The surface this nanobody covers is a patch of loops and short stretches of helix, where hydrophobic side chains lie among acidic ones and exposed backbone groups. It belongs to a thioredoxin family protein from Psychrobacter, possibly one domain of it.

Target: MHNGNNIKALRARIIEASPNLCSAESSDKWWLLGTSGCHLCEIAEQLMVRFQSVQPITYENVDIADFNEDLMMEFATTIPVILTPSKRLDYPFSVMDLQQLLAHN

Starting nanobody: QVQLVESGGGLVQAGGSLRLSCAASGYTDSILTIGWYRQAPGKERELVAGILIVPGITYYADSVKGRFTISRDNAKNTVYLQMNSLKPEDTAVYYCAARLNDESGDDYWGQGTQVTVSS

Structure prediction before any mutation:
């Protein structure tokens, strides 16, 4: 269970571990955490693309394969995971879960 | 459906070794992750080690790093946890759990195997 301050700290740790993320460009984006070869992550991205087409969110993929061990312990058994600037949502999730996430973000 | 069966637990003196097995059967072609968890009496279940099958990355909790090692035998659909330099605080029921690529978000769990480390 995470609150907004915990999520901010978690996102900062991920930026340090992820050389392809830029904190200024990513600060308000939703992150879809996953890895290549993850079919569940592809299903989750298809849902995100559909949601993005009708709601004003931006997201980017974050590959956990580059994470340090503490971050791998945090996420590897739960991917795909959505991290917003303030909230975490682990798979499974529906369009309704994404709408609630947007409403409370 | 996936079934997981742990084996290899037992009683061992501190400093000793055990090798646990997690044998997977059923619809196992698309396992995404396998994790080893433990639960000691009065404590919450905790992840101690795991493997993200693609690309084959292993990861370990600080409390077991350097002592525990995950390996795979793909021919037997089995993941092993080699536990060396065991300490009394490693005493717990050990579980393996798997997440499939093709499944909705529920994990599959084994029934657990007891490891007891005596001083």
């Amino acid at each position: 269970m995470h609150n907004g301050n915990n999520i901010k700290a978690l996102r900062a740790r991920i930026i340090e571990a992820s050389p392809n993320l830029c904190s200024a460009e990513s600060s308000d984006k939703w992150w879809l955490l996953g890895t290549s070869g993850c079919h569940l992550c592809e299903i989750a991205e298809q849902l995100m693309v559909r949601f993005q087409s009708v709601q004003p969110i931006t997201y980017e993929n974050v590959d956990i394969a580059d994470f340090n061990e503490d971050l791998m312990m945090e996420f590897a058994t739960t991917i795909p995971v959505i991290l917003t600037p303030s909230k975490r949502l682990d798979y499974p999730f529906s369009v309704m879960d994404l709408q609630q996430l947007l409403a409370h973000n | 459906q996936v079934q997981l069966v742990e084996s290899g637990g037992g009683l061992v003196q501190a400093g000793g070794s055990l090798r646990l097995s997690c044998a997977a059967s059923g619809y196992t072609d698309s396992i995404l992750t396998i994790g080893w968890y433990r639960q000691a009496p009065g404590k919450e279940r905790e992840l101690v080690a795991g493997i993200l099958i693609v690309p084959g990355i292993t990861y370990y909790a600080d409390s077991v790093k350097g002592r525990f090692t995950i390996s795979r035998d793909n021919a037997k659909n089995t993941v092993y946890l080699q536990m060396n330099s065991l300490k009394p605080e490693d005493t717990a029921v050990y579980y393996c759990a798997a997440r499939l690529n093709d499944e909705s978000g529920d994990d599959y769990w084994g029934q657990g195997t007891q490891v007891t480390v005596s001083s």

Residues are numbered sequentially along each chain, not by an antibody scheme. All structures and changes in binding come from a prediction model's assessment of the interface, and none from laboratory measurement. Each step is compared with the parent sequence, the best design up to that point.

## Step 1: positions 32 and 101

Phenylalanine in place of Leu32, with arginine in place of Asn101, is predicted to be severely damaging. In the parent, Leu32 of CDR1 rests against target Cys38, while Asn101 of CDR3 hydrogen-bonds to the backbone of target Gly37 and His39. The variant cannot be placed reliably. Both new side chains are larger and may crowd this loop, but their effects cannot be separated.

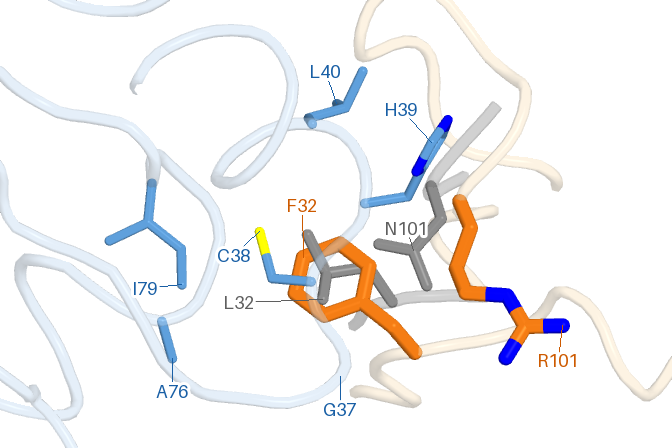
Phenylalanine in place of Leu32 and arginine in place of Asn101 near target Gly37, Cys38 and His39, with old side chains gray, new ones orange and target residues blue. Dashes in these pictures mark polar contacts in a single prediction; the description keeps to bonds found in a majority of the models.

## Step 2: positions 32 and 99

Serine in place of Leu32 and lysine in place of Arg99 are computed to be highly unfavorable together. The parent's Arg99, in CDR3, lies against target Leu40 and Thr78 and hydrogen-bonds to the backbone of Thr78 and Ile79. Lysine keeps the charge but lacks arginine's spread of donors, and serine gives up hydrophobic bulk. Either could explain why no dependable binding mode emerges.

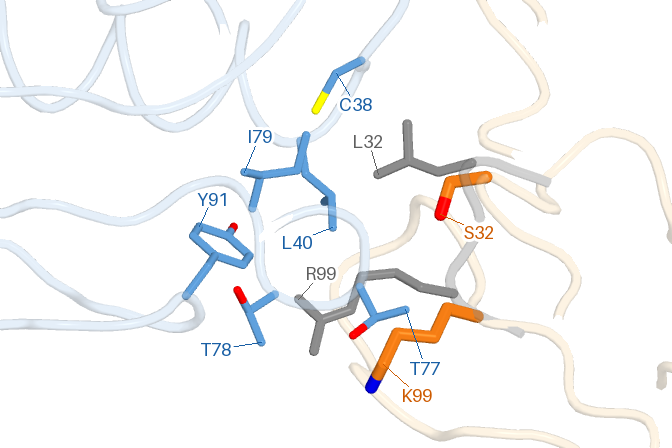
Serine in place of Leu32 and lysine in place of Arg99, with target Cys38, Leu40, Thr78 and Ile79.

## Step 3: positions 59 and 101

With valine in place of Tyr59 and isoleucine in place of Asn101, the design is far inferior by the score. Tyr59 of CDR2 spreads over target Glu69, Met72, Met73 and Ala76. Valine probably cannot span that surface, and isoleucine has no amide for hydrogen bonding. The modelled complex is too uncertain to show which matters.

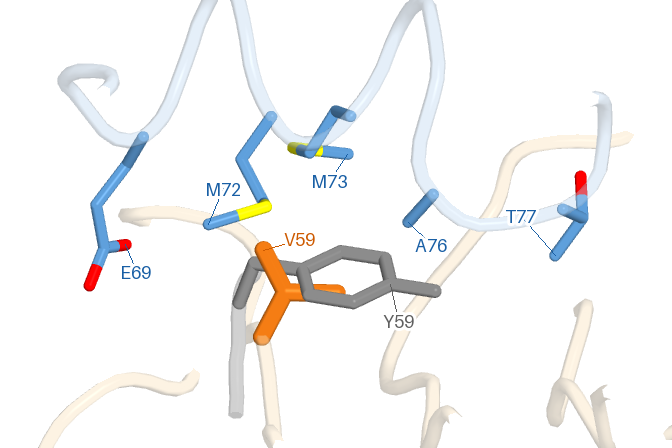
Valine in place of Tyr59, beside target Glu69, Met72, Met73 and Ala76.

## Step 4: positions 100 and 104

Isoleucine in place of Leu100 and tyrosine in place of Ser104, both in CDR3, are computed to be unfavorable. Position 100 only grazes target Leu40 either way, and the new tyrosine merely brushes target Tyr91 and Pro92. The binder's Arg99 trades its backbone hydrogen bond to target Thr78 for one to Tyr91. These shifts do not clearly explain the decline.

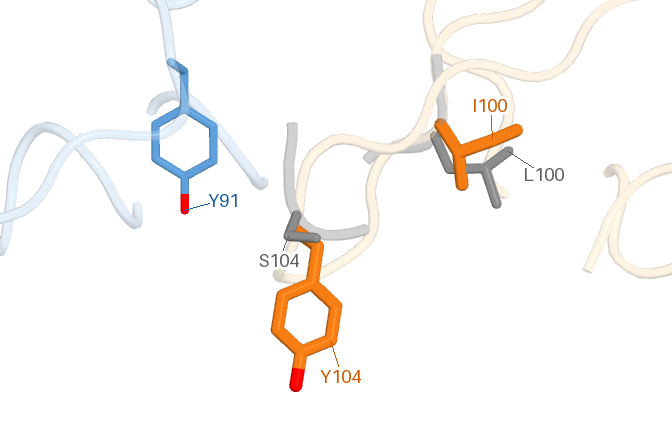
Isoleucine in place of Leu100 and tyrosine in place of Ser104, with target Tyr91.

## Step 5: position 55

Isoleucine in place of Pro55 is predicted to be advantageous. The CDR2 proline hardly reaches target Thr35, whereas isoleucine settles against both Thr35 and Ala65, and the binder's Val54 now meets target Gly37. A longer hydrophobic side chain plausibly fills space beside these small residues. This variant becomes the parent sequence.

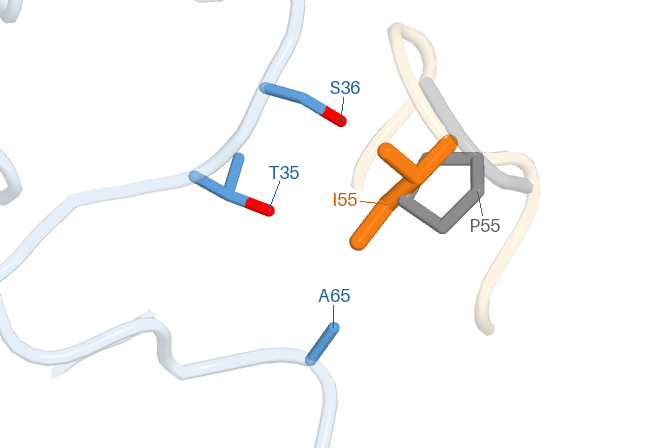
Isoleucine in place of Pro55, near target Thr35, Ser36 and Ala65.

## Step 6: positions 58 and 105

Serine in place of Thr58, with proline in place of Gly105, leaves the score essentially level. Position 58 in CDR2 stays at the fringe of target Glu69. In CDR3, proline lies against target Tyr91 and Pro92, where glycine only skimmed Leu40. However, the binder's Arg99 loses its hydrogen bond to target Thr78, and Asn101 its packing against target Cys38 and His39. Gains and losses may cancel, and the parent is kept.

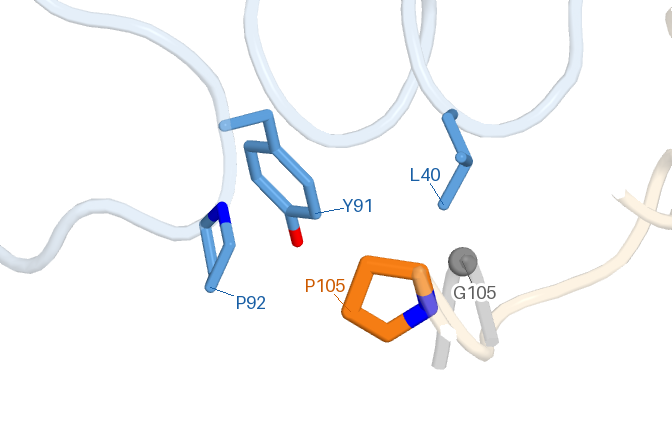
Proline in place of Gly105, with target Leu40, Tyr91 and Pro92.

## Step 7: positions 32 and 59

Combining isoleucine in place of Leu32 with aspartate in place of Tyr59 is predicted to be very damaging. No credible complex results. Aspartate would replace the ring covering target Met72, Met73 and Ala76 with a negative charge near Glu69, a likely mismatch. Isoleucine branches closer to the backbone than leucine and may also fit poorly beside target Cys38.

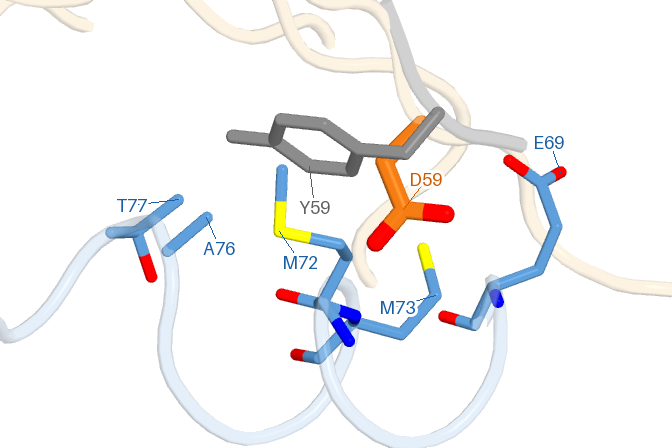
Aspartate in place of Tyr59, laid onto the earlier design's pose, with target Glu69, Met72 and Met73.

## Step 8: positions 57 and 103

Arginine in place of Ile57 and proline in place of Glu103 are computed to be favorable. In CDR2, Ile57 offered only nonpolar contact with target Ala65 and Met72. Arginine still lies along Met72, but also hydrogen-bonds to the backbone of Ala65 and Phe67 and forms a salt bridge with Glu69. In CDR3, proline keeps the glutamate's contact with target Ile43 and adds a backbone hydrogen bond to target Tyr91.

Elsewhere, the binder's Leu32 gains target Leu40, and Leu52 gains target Met72 and Ile79. Lost are Lys65's salt bridge to target Glu69, Ile55's contact with target Thr35 and Asn101's with target Cys38. Either change could account for the improvement, and both enter the parent sequence.

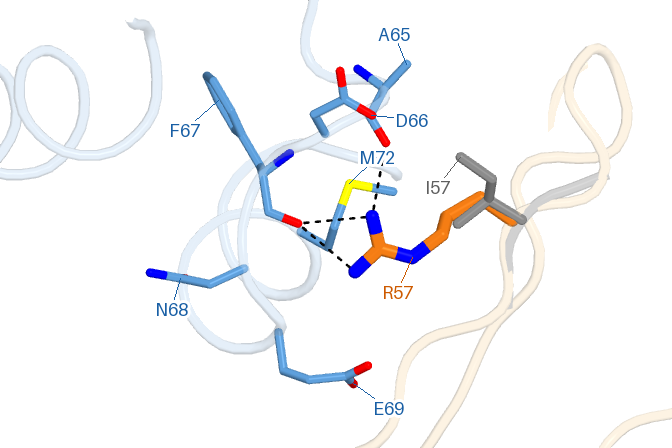
Arginine in place of Ile57, among target Ala65, Phe67, Glu69 and Met72.

## Step 9: positions 32 and 105

Valine in place of Leu32, alongside threonine in place of Gly105, is far inferior by the score. The parent's Leu32 touches target Cys38 and Leu40, while Gly105 is peripheral. The variant's placement is unreliable. Since proline was tolerated at 105 in step 6, suspicion falls on the shorter valine, though threonine could also disturb CDR3.

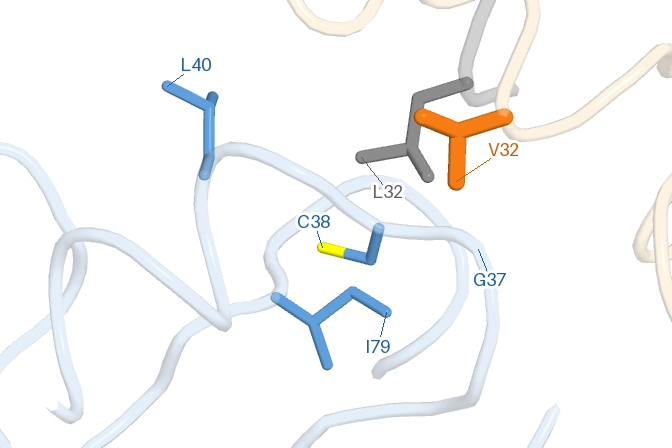
Valine in place of Leu32, near target Cys38, Leu40 and Ile79.

## Step 10: position 52

Phenylalanine in place of Leu52 is computed to be unfavorable. This CDR2 leucine nestles among target Thr35, Ile64, Met72 and Ile79. The ring keeps those neighbors and adds Ala76, but other contacts shift. The binder's Ile55 moves from target Ala65 to Thr35 and Ser36. Its Leu32 and Arg99 both lose target Leu40, although Arg99 gains a hydrogen bond to target Thr77. The extra bulk seems to unsettle the surrounding fit.

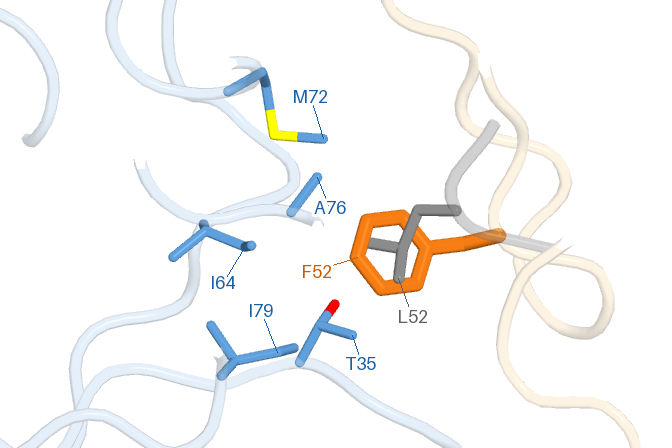
Phenylalanine in place of Leu52, with target Thr35, Ile64, Met72, Ala76 and Ile79.

## Step 11: position 106

Alanine in place of Asp106 is predicted to be tolerated, with no real gain. Neither residue holds a lasting contact with the target, so this CDR3 charge appears dispensable. The binder's Leu52 slips away from target Met72 at no evident cost, and the parent stands.

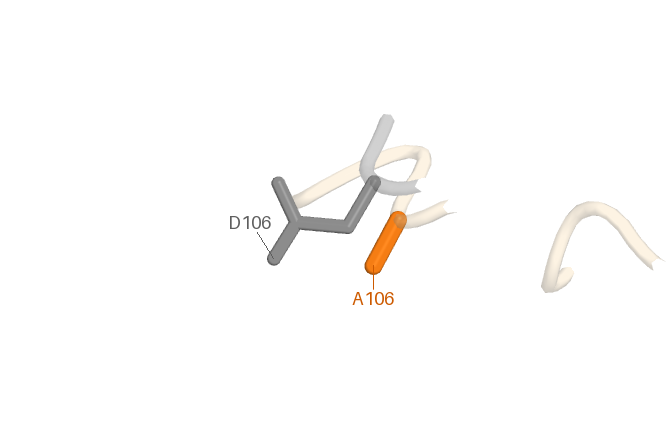
Alanine in place of Asp106, with no target residue close enough to draw.

## Step 12: positions 59 and 101

Tryptophan in place of Tyr59 and phenylalanine in place of Asn101 are computed to be strongly unfavorable. The model finds no trustworthy arrangement. Tryptophan is aromatic but may be too wide for tyrosine's seat on target Met72, Met73 and Ala76. Phenylalanine cannot reproduce asparagine's side-chain hydrogen bonding at target Gly37 and His39. Either change may be responsible.

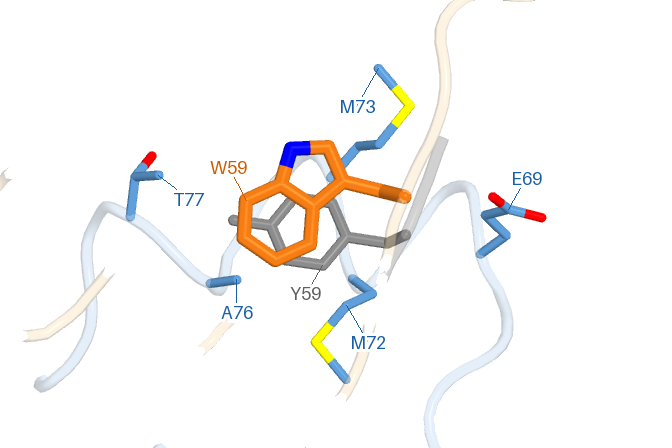
Tryptophan in place of Tyr59, beside target Met72, Met73 and Ala76.

## Step 13: position 102

The score is about the same with threonine in place of Asp102. Both residues only graze target Leu40 from CDR3, which suggests that the charge contributes little. The binder's Leu52 loses contact with target Thr35, and the change is not carried forward.

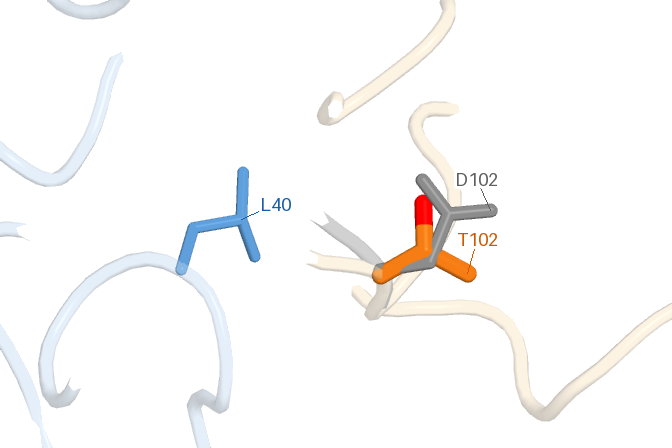
Threonine in place of Asp102, near target Leu40.

## Step 14: positions 59 and 99

Arginine in place of Tyr59, together with glutamate in place of Arg99, is predicted to be severely damaging. The variant has no well-defined position on the target. Glutamate cannot donate the hydrogen bonds that Arg99 gives to the backbone of target Thr78 and Ile79, and arginine brings a charge to the target's methionine patch. Both are plausible causes.

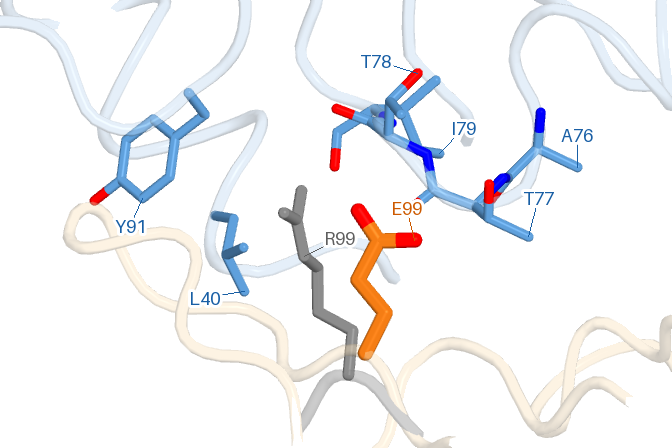
Glutamate in place of Arg99, laid onto the earlier design's pose, with target Thr77, Thr78 and Ile79.

## Step 15: positions 54 and 107

Proline in place of Val54, with valine in place of Asp107, is superior by the score. The CDR2 proline rests on target Gly37 as valine did, and position 107 in CDR3 stays clear of the target. The binder's Arg99 shifts a backbone hydrogen bond from target Thr78 to Thr77 and leaves Leu40, while framework Leu47 loses target Thr77. The contacts do not explain the gain, though proline may stiffen its loop. Both changes join the parent sequence.

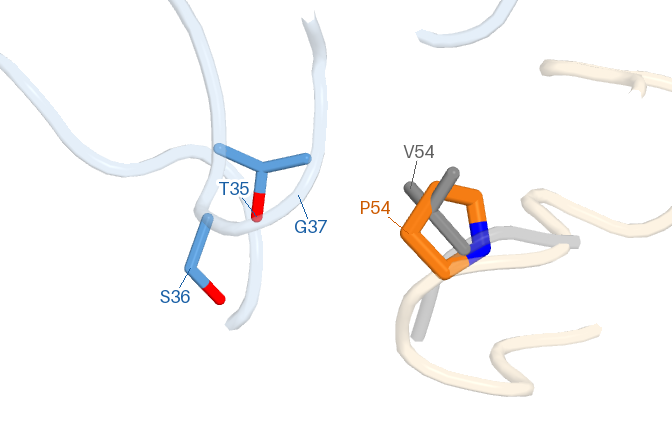
Proline in place of Val54, near target Thr35, Ser36 and Gly37.

## Step 16: position 100

Tryptophan in place of Leu100 is computed to be neutral. Despite its size, it just skims target Leu40, as leucine did, so it probably points away from the interface. The binder's Tyr59 picks up target Thr77 without apparent benefit, and the parent is retained.

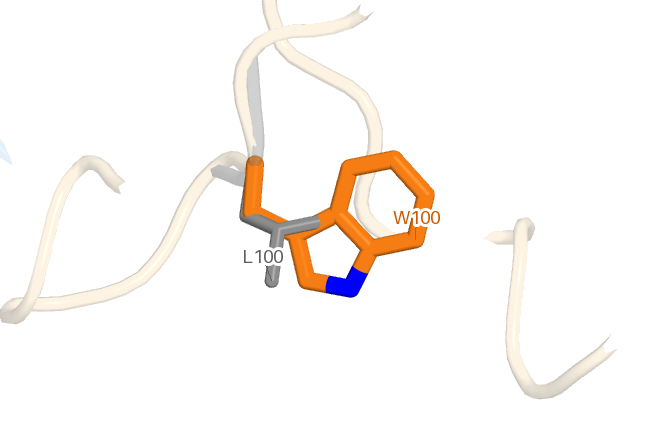
Tryptophan in place of Leu100, with no target residue close enough to draw.

## Step 17: positions 32 and 102

Methionine in place of Leu32 and valine in place of Asp102 are predicted to be tolerated, without improving on the parent. Methionine keeps target Cys38 and exchanges Leu40 for Ile79, while position 102 remains marginal. Being flexible and close to leucine in size, methionine may fit where the other replacements at 32 could not, although each of those came with another change.

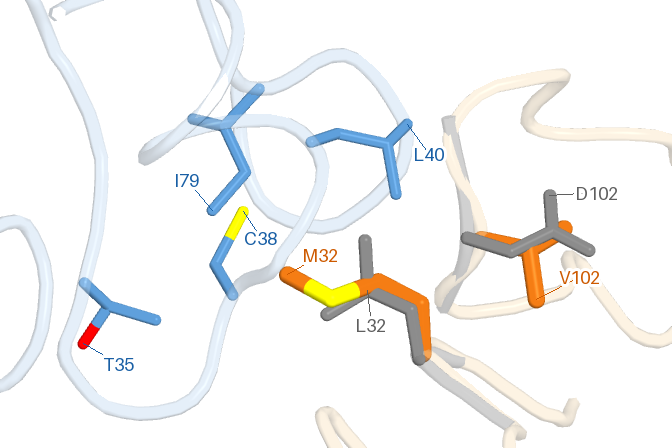
Methionine in place of Leu32 and valine in place of Asp102, with target Cys38, Leu40 and Ile79.

## The final design and the target's preferences

The best design comes from step 15 and differs from the start by Pro54, Ile55, Arg57, Pro103 and Val107. It is far superior by the score, and its interface is predicted with confidence.

Final nanobody: QVQLVESGGGLVQAGGSLRLSCAASGYTDSILTIGWYRQAPGKERELVAGILIPIGRTYYADSVKGRFTISRDNAKNTVYLQMNSLKPEDTAVYYCAARLNDPSGDVYWGQGTQVTVSS

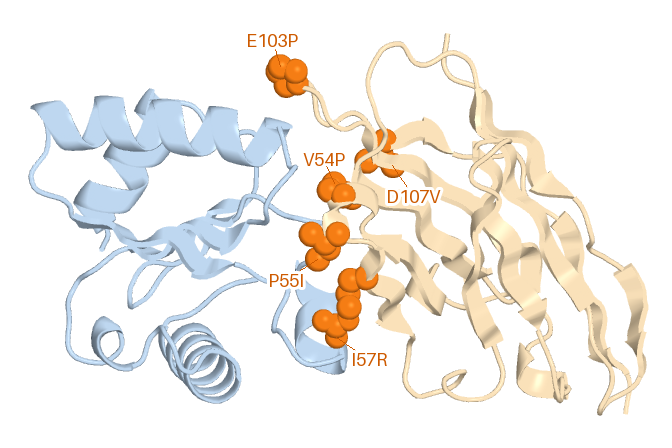
The whole final complex, with the target pale blue, the binder pale orange and side chains that differ from the start as orange spheres.

The predictions favor moderately sized hydrophobic side chains on the binder: leucine or methionine at 32 against target Cys38, leucine at 52 against target Thr35 and Ile64, and isoleucine at 55 against target Ala65. They also favor keeping Tyr59 over target Met72, Met73 and Ala76.

Around these, the favored polar groups address the target's backbone. The binder's Arg57 bonds to target Ala65 and Phe67, though its salt bridge is absent from the final model. Arg99 bonds to target Thr77 and Ile79, and Asn101 to target Gly37 and His39. Prolines at 54 and 103 accompany predicted gains, but like Arg57 and Val107, neither was tested alone. Binder positions 100, 102 and 106 appear permissive.

The predictions argue against enlarging Leu52 to phenylalanine. They also advise against small, aromatic or beta-branched residues at 32, and against replacing Tyr59, Arg99 or Asn101, although these latter warnings all rest on paired changes.